Reshaping a nanobody against an anti-sigma factor antagonist

The target, an anti-sigma factor antagonist from Eubacteriales: MLDINMKENGKELTVELKGELNVGTSPELEQALKGKLEEVDKLIFDLSGLEYISSAGLRVLLFSHQTVSKNGTMIIRNLTDEVKDIFEVTGFSDAMNIE

The starting nanobody: QVQLQESGGGLVQAGGSLRLSCAASGGISSFNILAWFRQAPGKAREFAAGIDLVIGLTDYEDSVKGRFTISRDNAKNTMYLQMNSLKPEDTAVYYCAASSKFVLISPWAPENLDYWGKGTQVTVSS

Predicted complex (target, then binder):
Amino acid sequence: MLDINMKENGKELTVELKGELNVGTSPELEQALKGKLEEVDKLIFDLSGLEYISSAGLRVLLFSHQTVSKNGTMIIRNLTDEVKDIFEVTGFSDAMNIE
Amino acid sequence: QVQLQESGGGLVQAGGSLRLSCAASGGISSFNILAWFRQAPGKAREFAAGIDLVIGLTDYEDSVKGRFTISRDNAKNTMYLQMNSLKPEDTAVYYCAASSKFVLISPWAPENLDYWGKGTQVTVSS
């Protein structure tokens, strides 16, 4: 299960995730982001409620990073211990702007 | 021409184990993703387990997570699916699949896999 909450403030988009970003739920995030990333200067993923991320989920974050970086910045905030460990073993900790 | 061939299917009682093998002519190191799909009677072909060689992780569908383990042996050009604690709902034709195309999003969508085996039947009796 994944709950997605999006908050827009001008050209800033905050995406709050709760649950798991796994094989079954990654398409839900992909669909929610469709058409929104090209218009923002700053994208924030708040992952404080995210308990797990799969490789499919990491690919959605990577796509979001590549898309937003053309004209803006992506920030990831509030990694849980489980997701932080996954970021470290995959090298995402070095690739992403984490606060 | 790359060909994938599954083996190891069969009949097993609930709670039992099977190990499926998928042999790849031409080697498995050239693929970006490797996967097992399954198709139960009257249902669509669905992702079960995969190795994402781009990210470097394995993915599992929730219903098999903790029971199934995907692995590979590059020296033998073979992918494996170890299936433990089998249930009647695991009954399906199991297909190995692979892609050499780069697709960033939805790696486990069946339309993004360009090589498929012919399938092996797994039947789990109650």

The site is mostly helical, taking in target Glu30, Ser55, Ala56, Arg59, Val60, Leu62, Phe63 and Thr90, with loop residues such as Val23 alongside. The binder meets it mainly through its CDR2 and CDR3 loops. Residues are numbered sequentially along each chain, not by an antibody scheme.

Every effect reported here is computed from a predicted structure of the interface, and nothing is measured. Each mutant carries replacements in the binder and is compared with the parent, the best design up to that point.

1. True or false: with Asp59 to Arg, Leu104 to Asp, Ser106 to Ala and Pro107 to Trp, predicted binding is weaker than the parent's. True, it is far weaker, and the starting design remains the parent. The model cannot place this mutant reliably. In the parent, Asp59 hydrogen-bonds to target Ser55 and Ala56, while Leu104 rests on target Leu62 and Phe63. Reversing the first residue's charge and putting a charge on that nonpolar patch could each be costly.

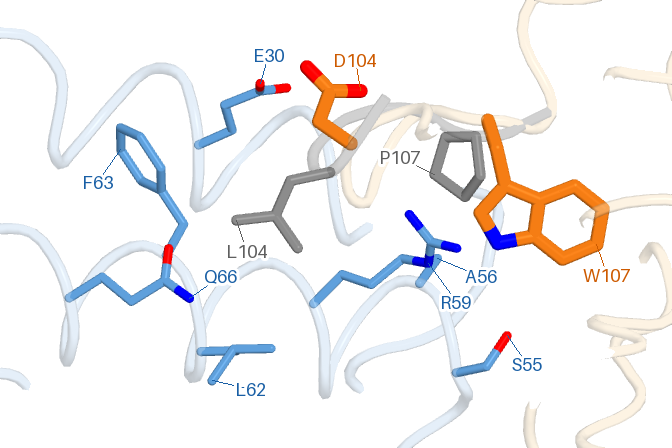
Leu104 to Asp and Pro107 to Trp on the parent's pose near target Arg59, Leu62 and Phe63, with old side chains gray, new ones orange and target residues blue. Dashes in these pictures mark polar contacts in a single prediction; the discussion ignores those that don't recur across predictions.

2. Can you tell whether Asp59 to Glu with Leu104 to Phe improves predicted affinity? No, it drops sharply, and no dependable pose emerges. Glutamate keeps the charge but reaches further, which may spoil the hydrogen bonds to the target backbone. The bulkier ring at CDR3 position 104 could also be responsible.

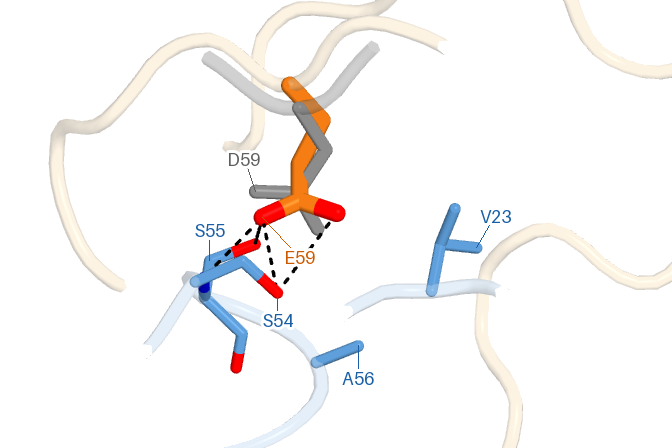
Asp59 to Glu beside target Val23, Ser54, Ser55 and Ala56.

3. Suppose we introduce Asn32 to Gln, Ile33 to Leu, Ile105 to Gly and Leu113 to Tyr: what happens to modelled binding? It decreases greatly, leaving the pose uncertain. Of these four, only Ile105 has substantial contacts in the parent, against target Glu30, Val60 and Phe63. Glycine removes that side chain altogether, making it the likeliest cause.

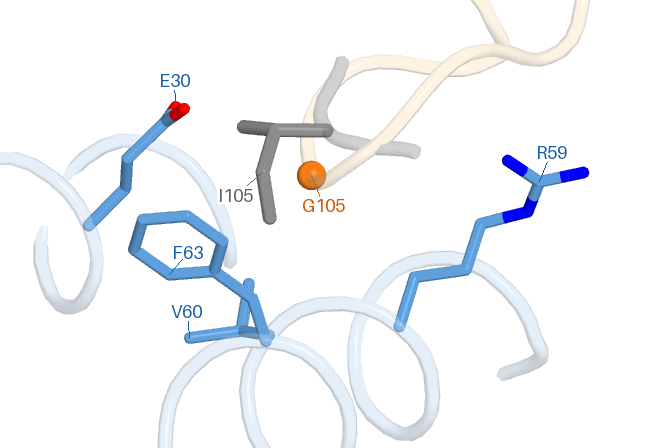
Ile105 to Gly on the parent's pose, near target Glu30, Val60 and Phe63.

4. For Asp52 to Gln with Asp59 to Gly, which way does predicted binding move? Steeply downward, with no settled pose. In CDR2, the parent's Asp52 hydrogen-bonds to target Ser55 and forms a salt bridge with target Arg59. Neutral glutamine cannot form that bridge, and glycine has no side chain to take over Asp59's hydrogen bonds.

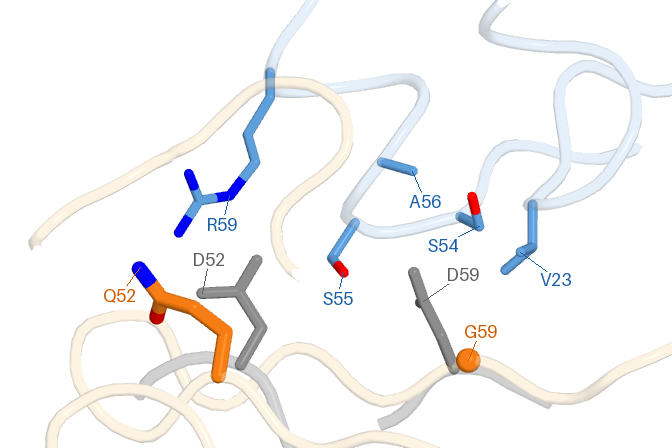
Asp52 to Gln and Asp59 to Gly on the parent's pose, near target Ser55, Ala56 and Arg59.

5. What is the computed binding outcome of Asp59 to Phe with Leu104 to Tyr? A large reduction, and the docking is unreliable. Phenylalanine cannot supply aspartate's hydrogen bonds, and tyrosine may fit target Leu62 and Phe63 less well than leucine does. Their effects cannot be separated.

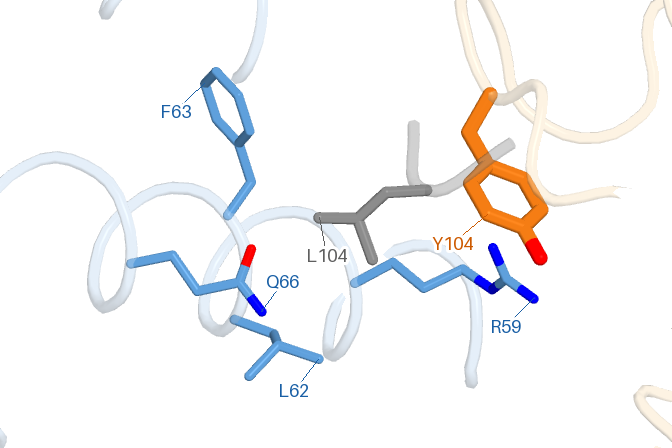
Leu104 to Tyr on the parent's pose, near target Leu62, Phe63 and Gln66.

6. True or false: the mutant with Asp52 to Tyr and Leu57 to Val is predicted to bind less tightly. True, much less tightly, and its placement is unclear. Tyrosine gives up the charge that pairs with target Arg59. Valine, shorter than leucine, may fall short of target Ser55 and Thr90.

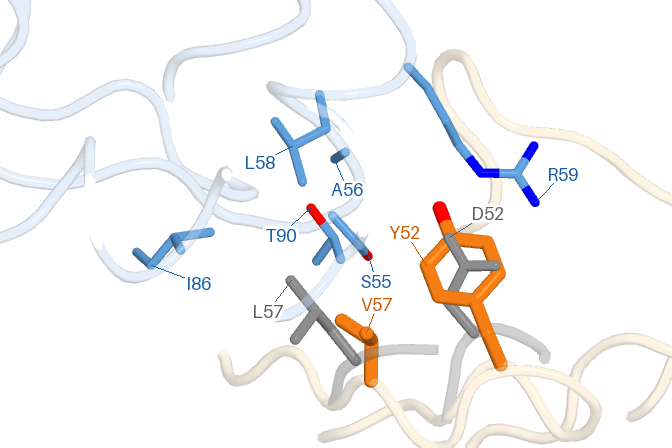
Asp52 to Tyr and Leu57 to Val on the parent's pose, near target Ser55, Arg59 and Thr90.

7. Does combining Asp52 to Glu, Asp59 to Ile, Val103 to Glu and Ile105 to Tyr improve expected affinity? No, it falls a long way, without a trustworthy pose. Isoleucine removes the polar group facing target Ser55 and Ala56, which might be enough alone. Larger side chains at binder positions 52 and 105 may also crowd the interface.

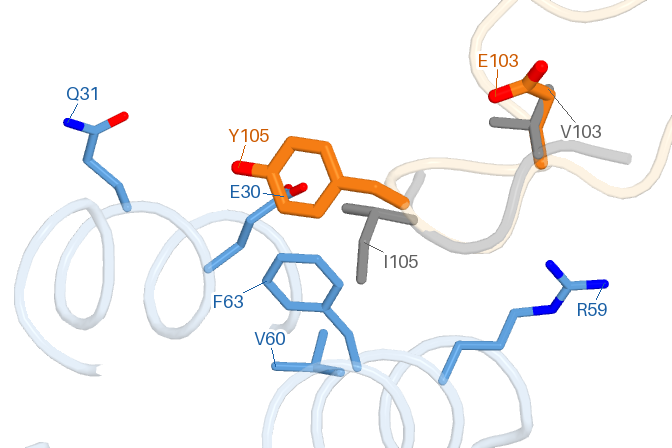
Val103 to Glu and Ile105 to Tyr on the parent's pose, near target Glu30, Arg59 and Phe63.

8. If we make Leu57 to Gln and Val103 to Asn, what happens to predicted binding? It decreases heavily, and the model finds no convincing arrangement. Glutamine puts a polar amide where leucine lies against target Ser55 and Thr90. Val103 bonds to target Arg59 through its backbone, so any harm from asparagine may come through loop shape.

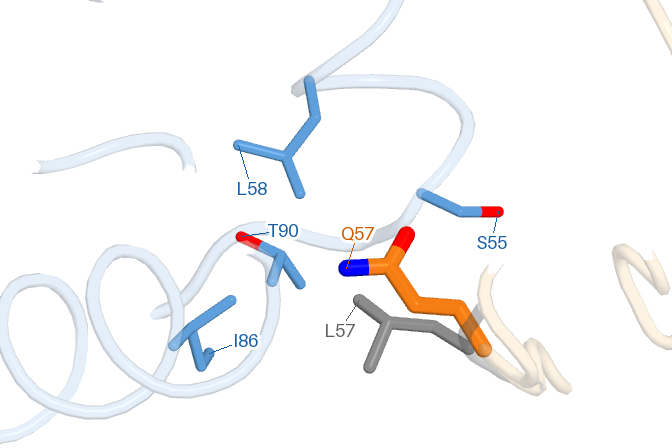
Leu57 to Gln on the parent's pose, near target Ser55, Leu58, Ile86 and Thr90.

9. For Val54 to Trp with Pro107 to Gly, in which direction does modelled binding go? Far downward, with the pose in doubt. Val54 only grazes target Arg59, whereas Pro107 sits against target Ala56 and Arg59. Glycine probably loses that packing and loosens CDR3, though tryptophan's bulk may contribute.

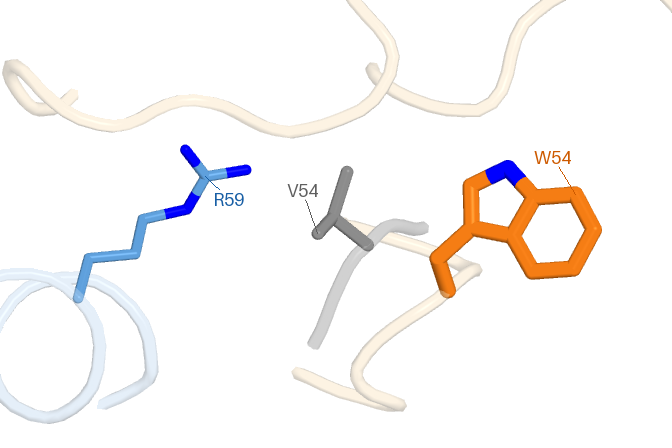
Val54 to Trp on the parent's pose, beside target Arg59.

10. What is the predicted outcome of Asp52 to Thr with Asp59 to Asn? A large reduction in binding, with no reliable pose. Both new side chains can hydrogen-bond, but neither is charged. This suggests that polarity alone is not enough at one or both of the positions facing target Ser55.

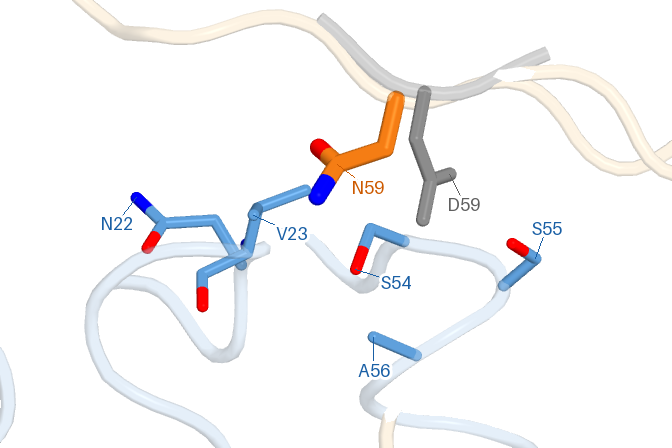
Asp59 to Asn beside target Val23, Ser54, Ser55 and Ala56.

11. True or false: Asp52 to Leu, Val54 to Glu, Asp59 to Ile and Val103 to Gln together weaken computed binding. True, severely, and the complex is poorly defined. Nonpolar side chains cannot make the two aspartates' hydrogen bonds. A new acid at binder position 54, near target Arg59, apparently does not compensate.

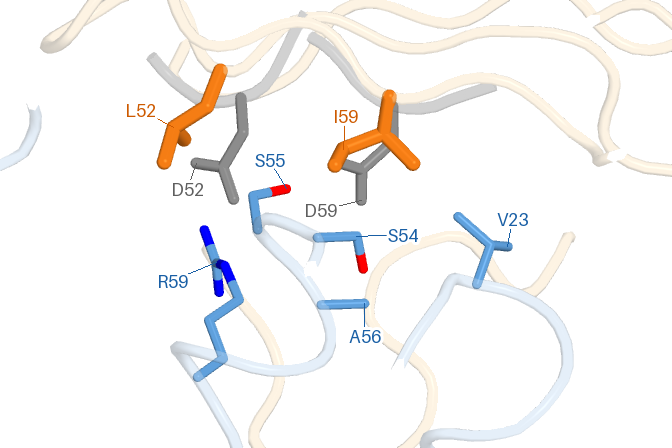
Asp52 to Leu and Asp59 to Ile on the parent's pose, near target Ser55, Ala56 and Arg59.

12. Can you say whether Val103 to Gln with Ile105 to Leu improves predicted affinity? Yes, greatly, and this mutant becomes the parent. Gln103 keeps the backbone hydrogen bond to target Arg59, and Leu105 meets the same target Glu30, Val60 and Phe63. In CDR2, Ile55 gains contact with target Phe92, and Asp59 with target Ser54. Leucine's different branching may seat the binder more snugly, but neither replacement is tested alone.

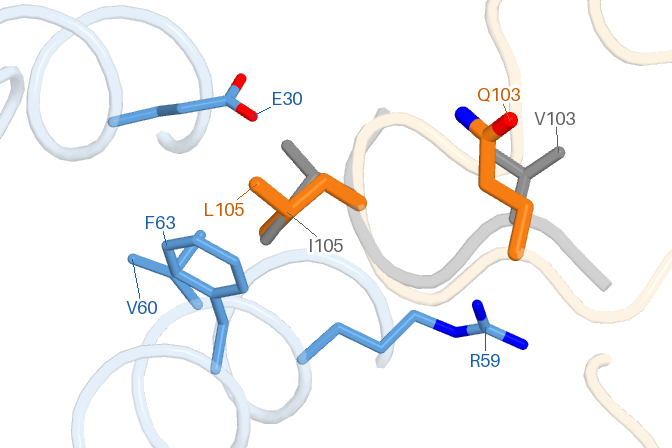
Val103 to Gln and Ile105 to Leu near target Glu30, Arg59, Val60 and Phe63.

13. Suppose we introduce Ile33 to Leu and Thr58 to Asn: what happens to expected binding? It increases, and both replacements pass into the new parent. CDR1 position 33 only brushes target Arg59 before and after, and CDR2 position 58 has no lasting contact. Binder Ile55 even loses touch with target Thr90, so the contacts do not explain the gain.

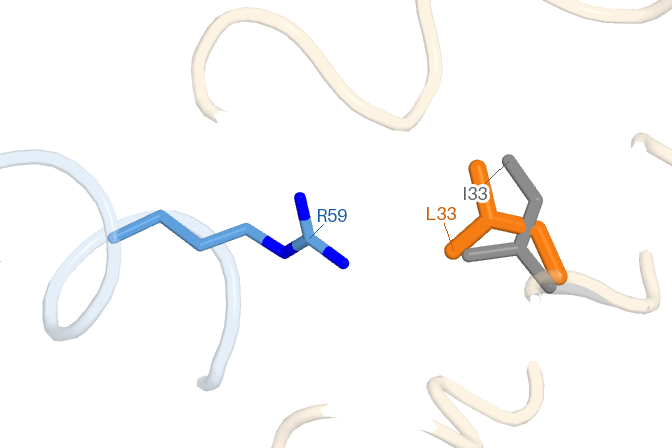
Ile33 to Leu beside target Arg59.

14. For Asp59 to Asn with Trp108 to Phe, which way does predicted binding move? Sharply downward, so the parent stays. Asn59 still hydrogen-bonds to target Ser55, but loses the bond to the Ala56 backbone and the packing against Ser54 and Ser55. Aspartate offers two acceptor oxygens and asparagine just one, which may explain this. Phe108 touches target Val23 as tryptophan does, yet may share the blame. Elsewhere, contacts shift both ways, with binder Leu104 leaving target Leu62 and binder Ile55 returning to target Thr90.

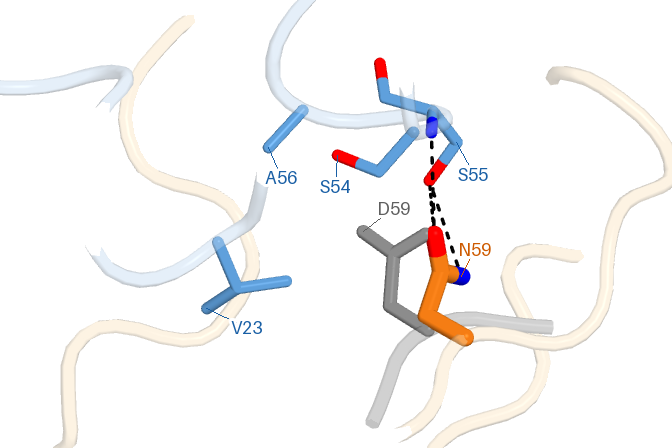
Asp59 to Asn near target Val23, Ser54, Ser55 and Ala56.

15. What is the modelled binding outcome of Phe102 to Asp, Gln103 to Val, Ser106 to Arg and Leu113 to Phe? An improvement, and all four are carried forward. Arg106 forms a salt bridge with target Glu30 in place of serine's hydrogen bond, a plausible but unproven source of the gain. The restored Val103 keeps its backbone bond to target Arg59, and binder Ile55 regains target Thr90. Binder positions 102 and 113 make no persistent contact in either form.

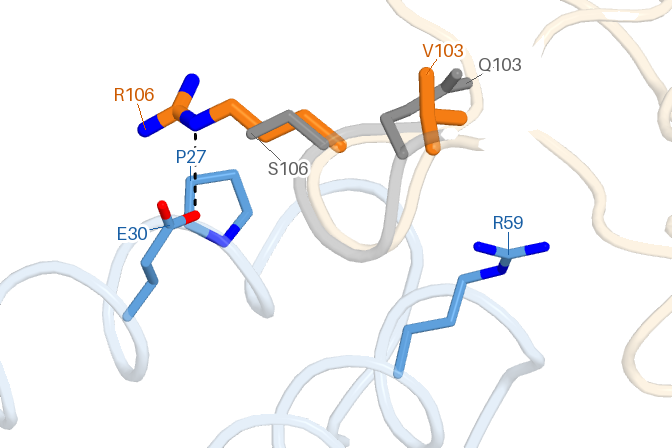
Ser106 to Arg and Gln103 to Val near target Pro27, Glu30 and Arg59.

16. True or false: the mutant with Asp59 to Asn, Leu105 to Arg, Arg106 to Ala and Pro107 to Glu is predicted to bind less tightly. True, far less tightly, and it has no dependable pose. Alanine gives up the salt bridge to target Glu30, while charges replace the nonpolar side chains against target Ala56, Val60 and Phe63. Asn59 may add to the damage.

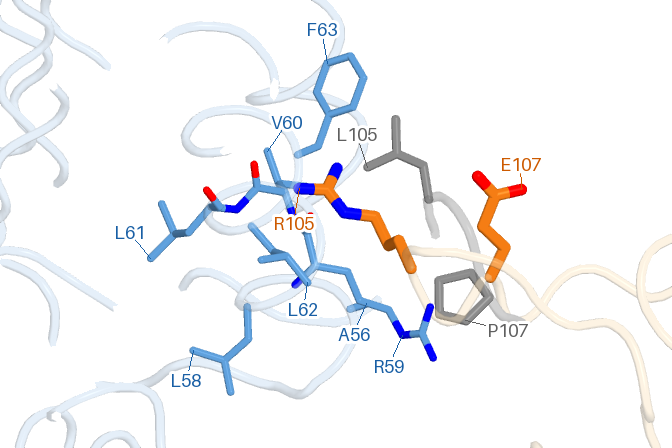
Leu105 to Arg and Pro107 to Glu on the parent's pose, near target Ala56, Arg59, Val60 and Phe63.

17. Does Leu105 to Ile with Pro107 to Asn improve computed affinity? No, it drops steeply, and the pose becomes uncertain. Isoleucine reaches target Val60 and Phe63 in the starting design, so suspicion falls more on losing proline's rigid ring against target Ala56 and Arg59. The return to isoleucine may cost something too.

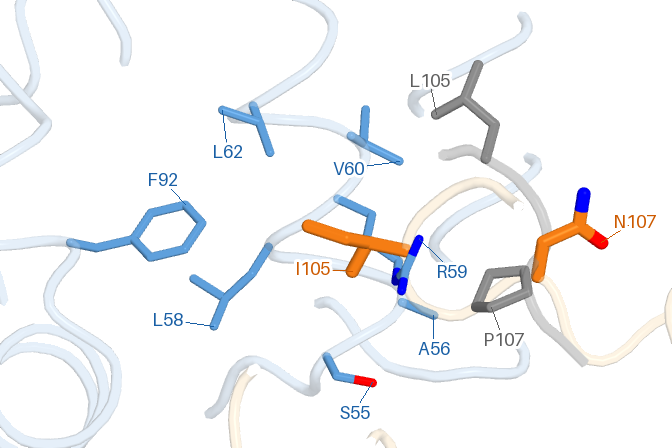
Leu105 to Ile and Pro107 to Asn on the parent's pose, near target Ala56, Arg59 and Val60.

The best design overall is mutant 15: QVQLQESGGGLVQAGGSLRLSCAASGGISSFNLLAWFRQAPGKAREFAAGIDLVIGLNDYEDSVKGRFTISRDNAKNTMYLQMNSLKPEDTAVYYCAASSKDVLLRPWAPENFDYWGKGTQVTVSS

It differs from the start by Ile33 to Leu, Thr58 to Asn, Phe102 to Asp, Ile105 to Leu, Ser106 to Arg and Leu113 to Phe. Its interface is modelled with confidence, and its predicted binding is far better than the starting design's.

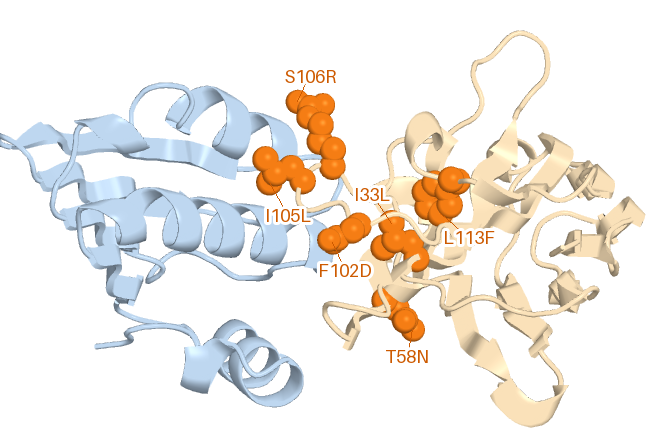
The whole final complex, with the target pale blue, the binder pale orange and side chains that differ from the start as orange spheres.

What does this target want from a binder? The predictions favor two short acidic side chains in CDR2: Asp52 for target Ser55 and Arg59, and Asp59 for target Ser55 and the Ala56 backbone. Beside them, nonpolar Ile55 and Leu57 cover target Thr90, with Ile55 also reaching target Phe92.

In CDR3, they favor leucines at 104 and 105 against target Val60, Leu62 and Phe63, a positive charge at 106 for target Glu30, and proline at 107. Binder positions 103 and 104 hold target Arg59 through their backbone, and 103 accepts either valine or glutamine. Binder Trp108 and framework Phe47 cover target Val23, while framework Lys65 pairs with target Glu20.

The predictions argue against replacing either aspartate, even conservatively, removing Pro107, or putting charges, aromatic rings or glycine at the CDR3 leucine positions. Every mutant changes several residues at once, so these preferences are inferences from recurring patterns.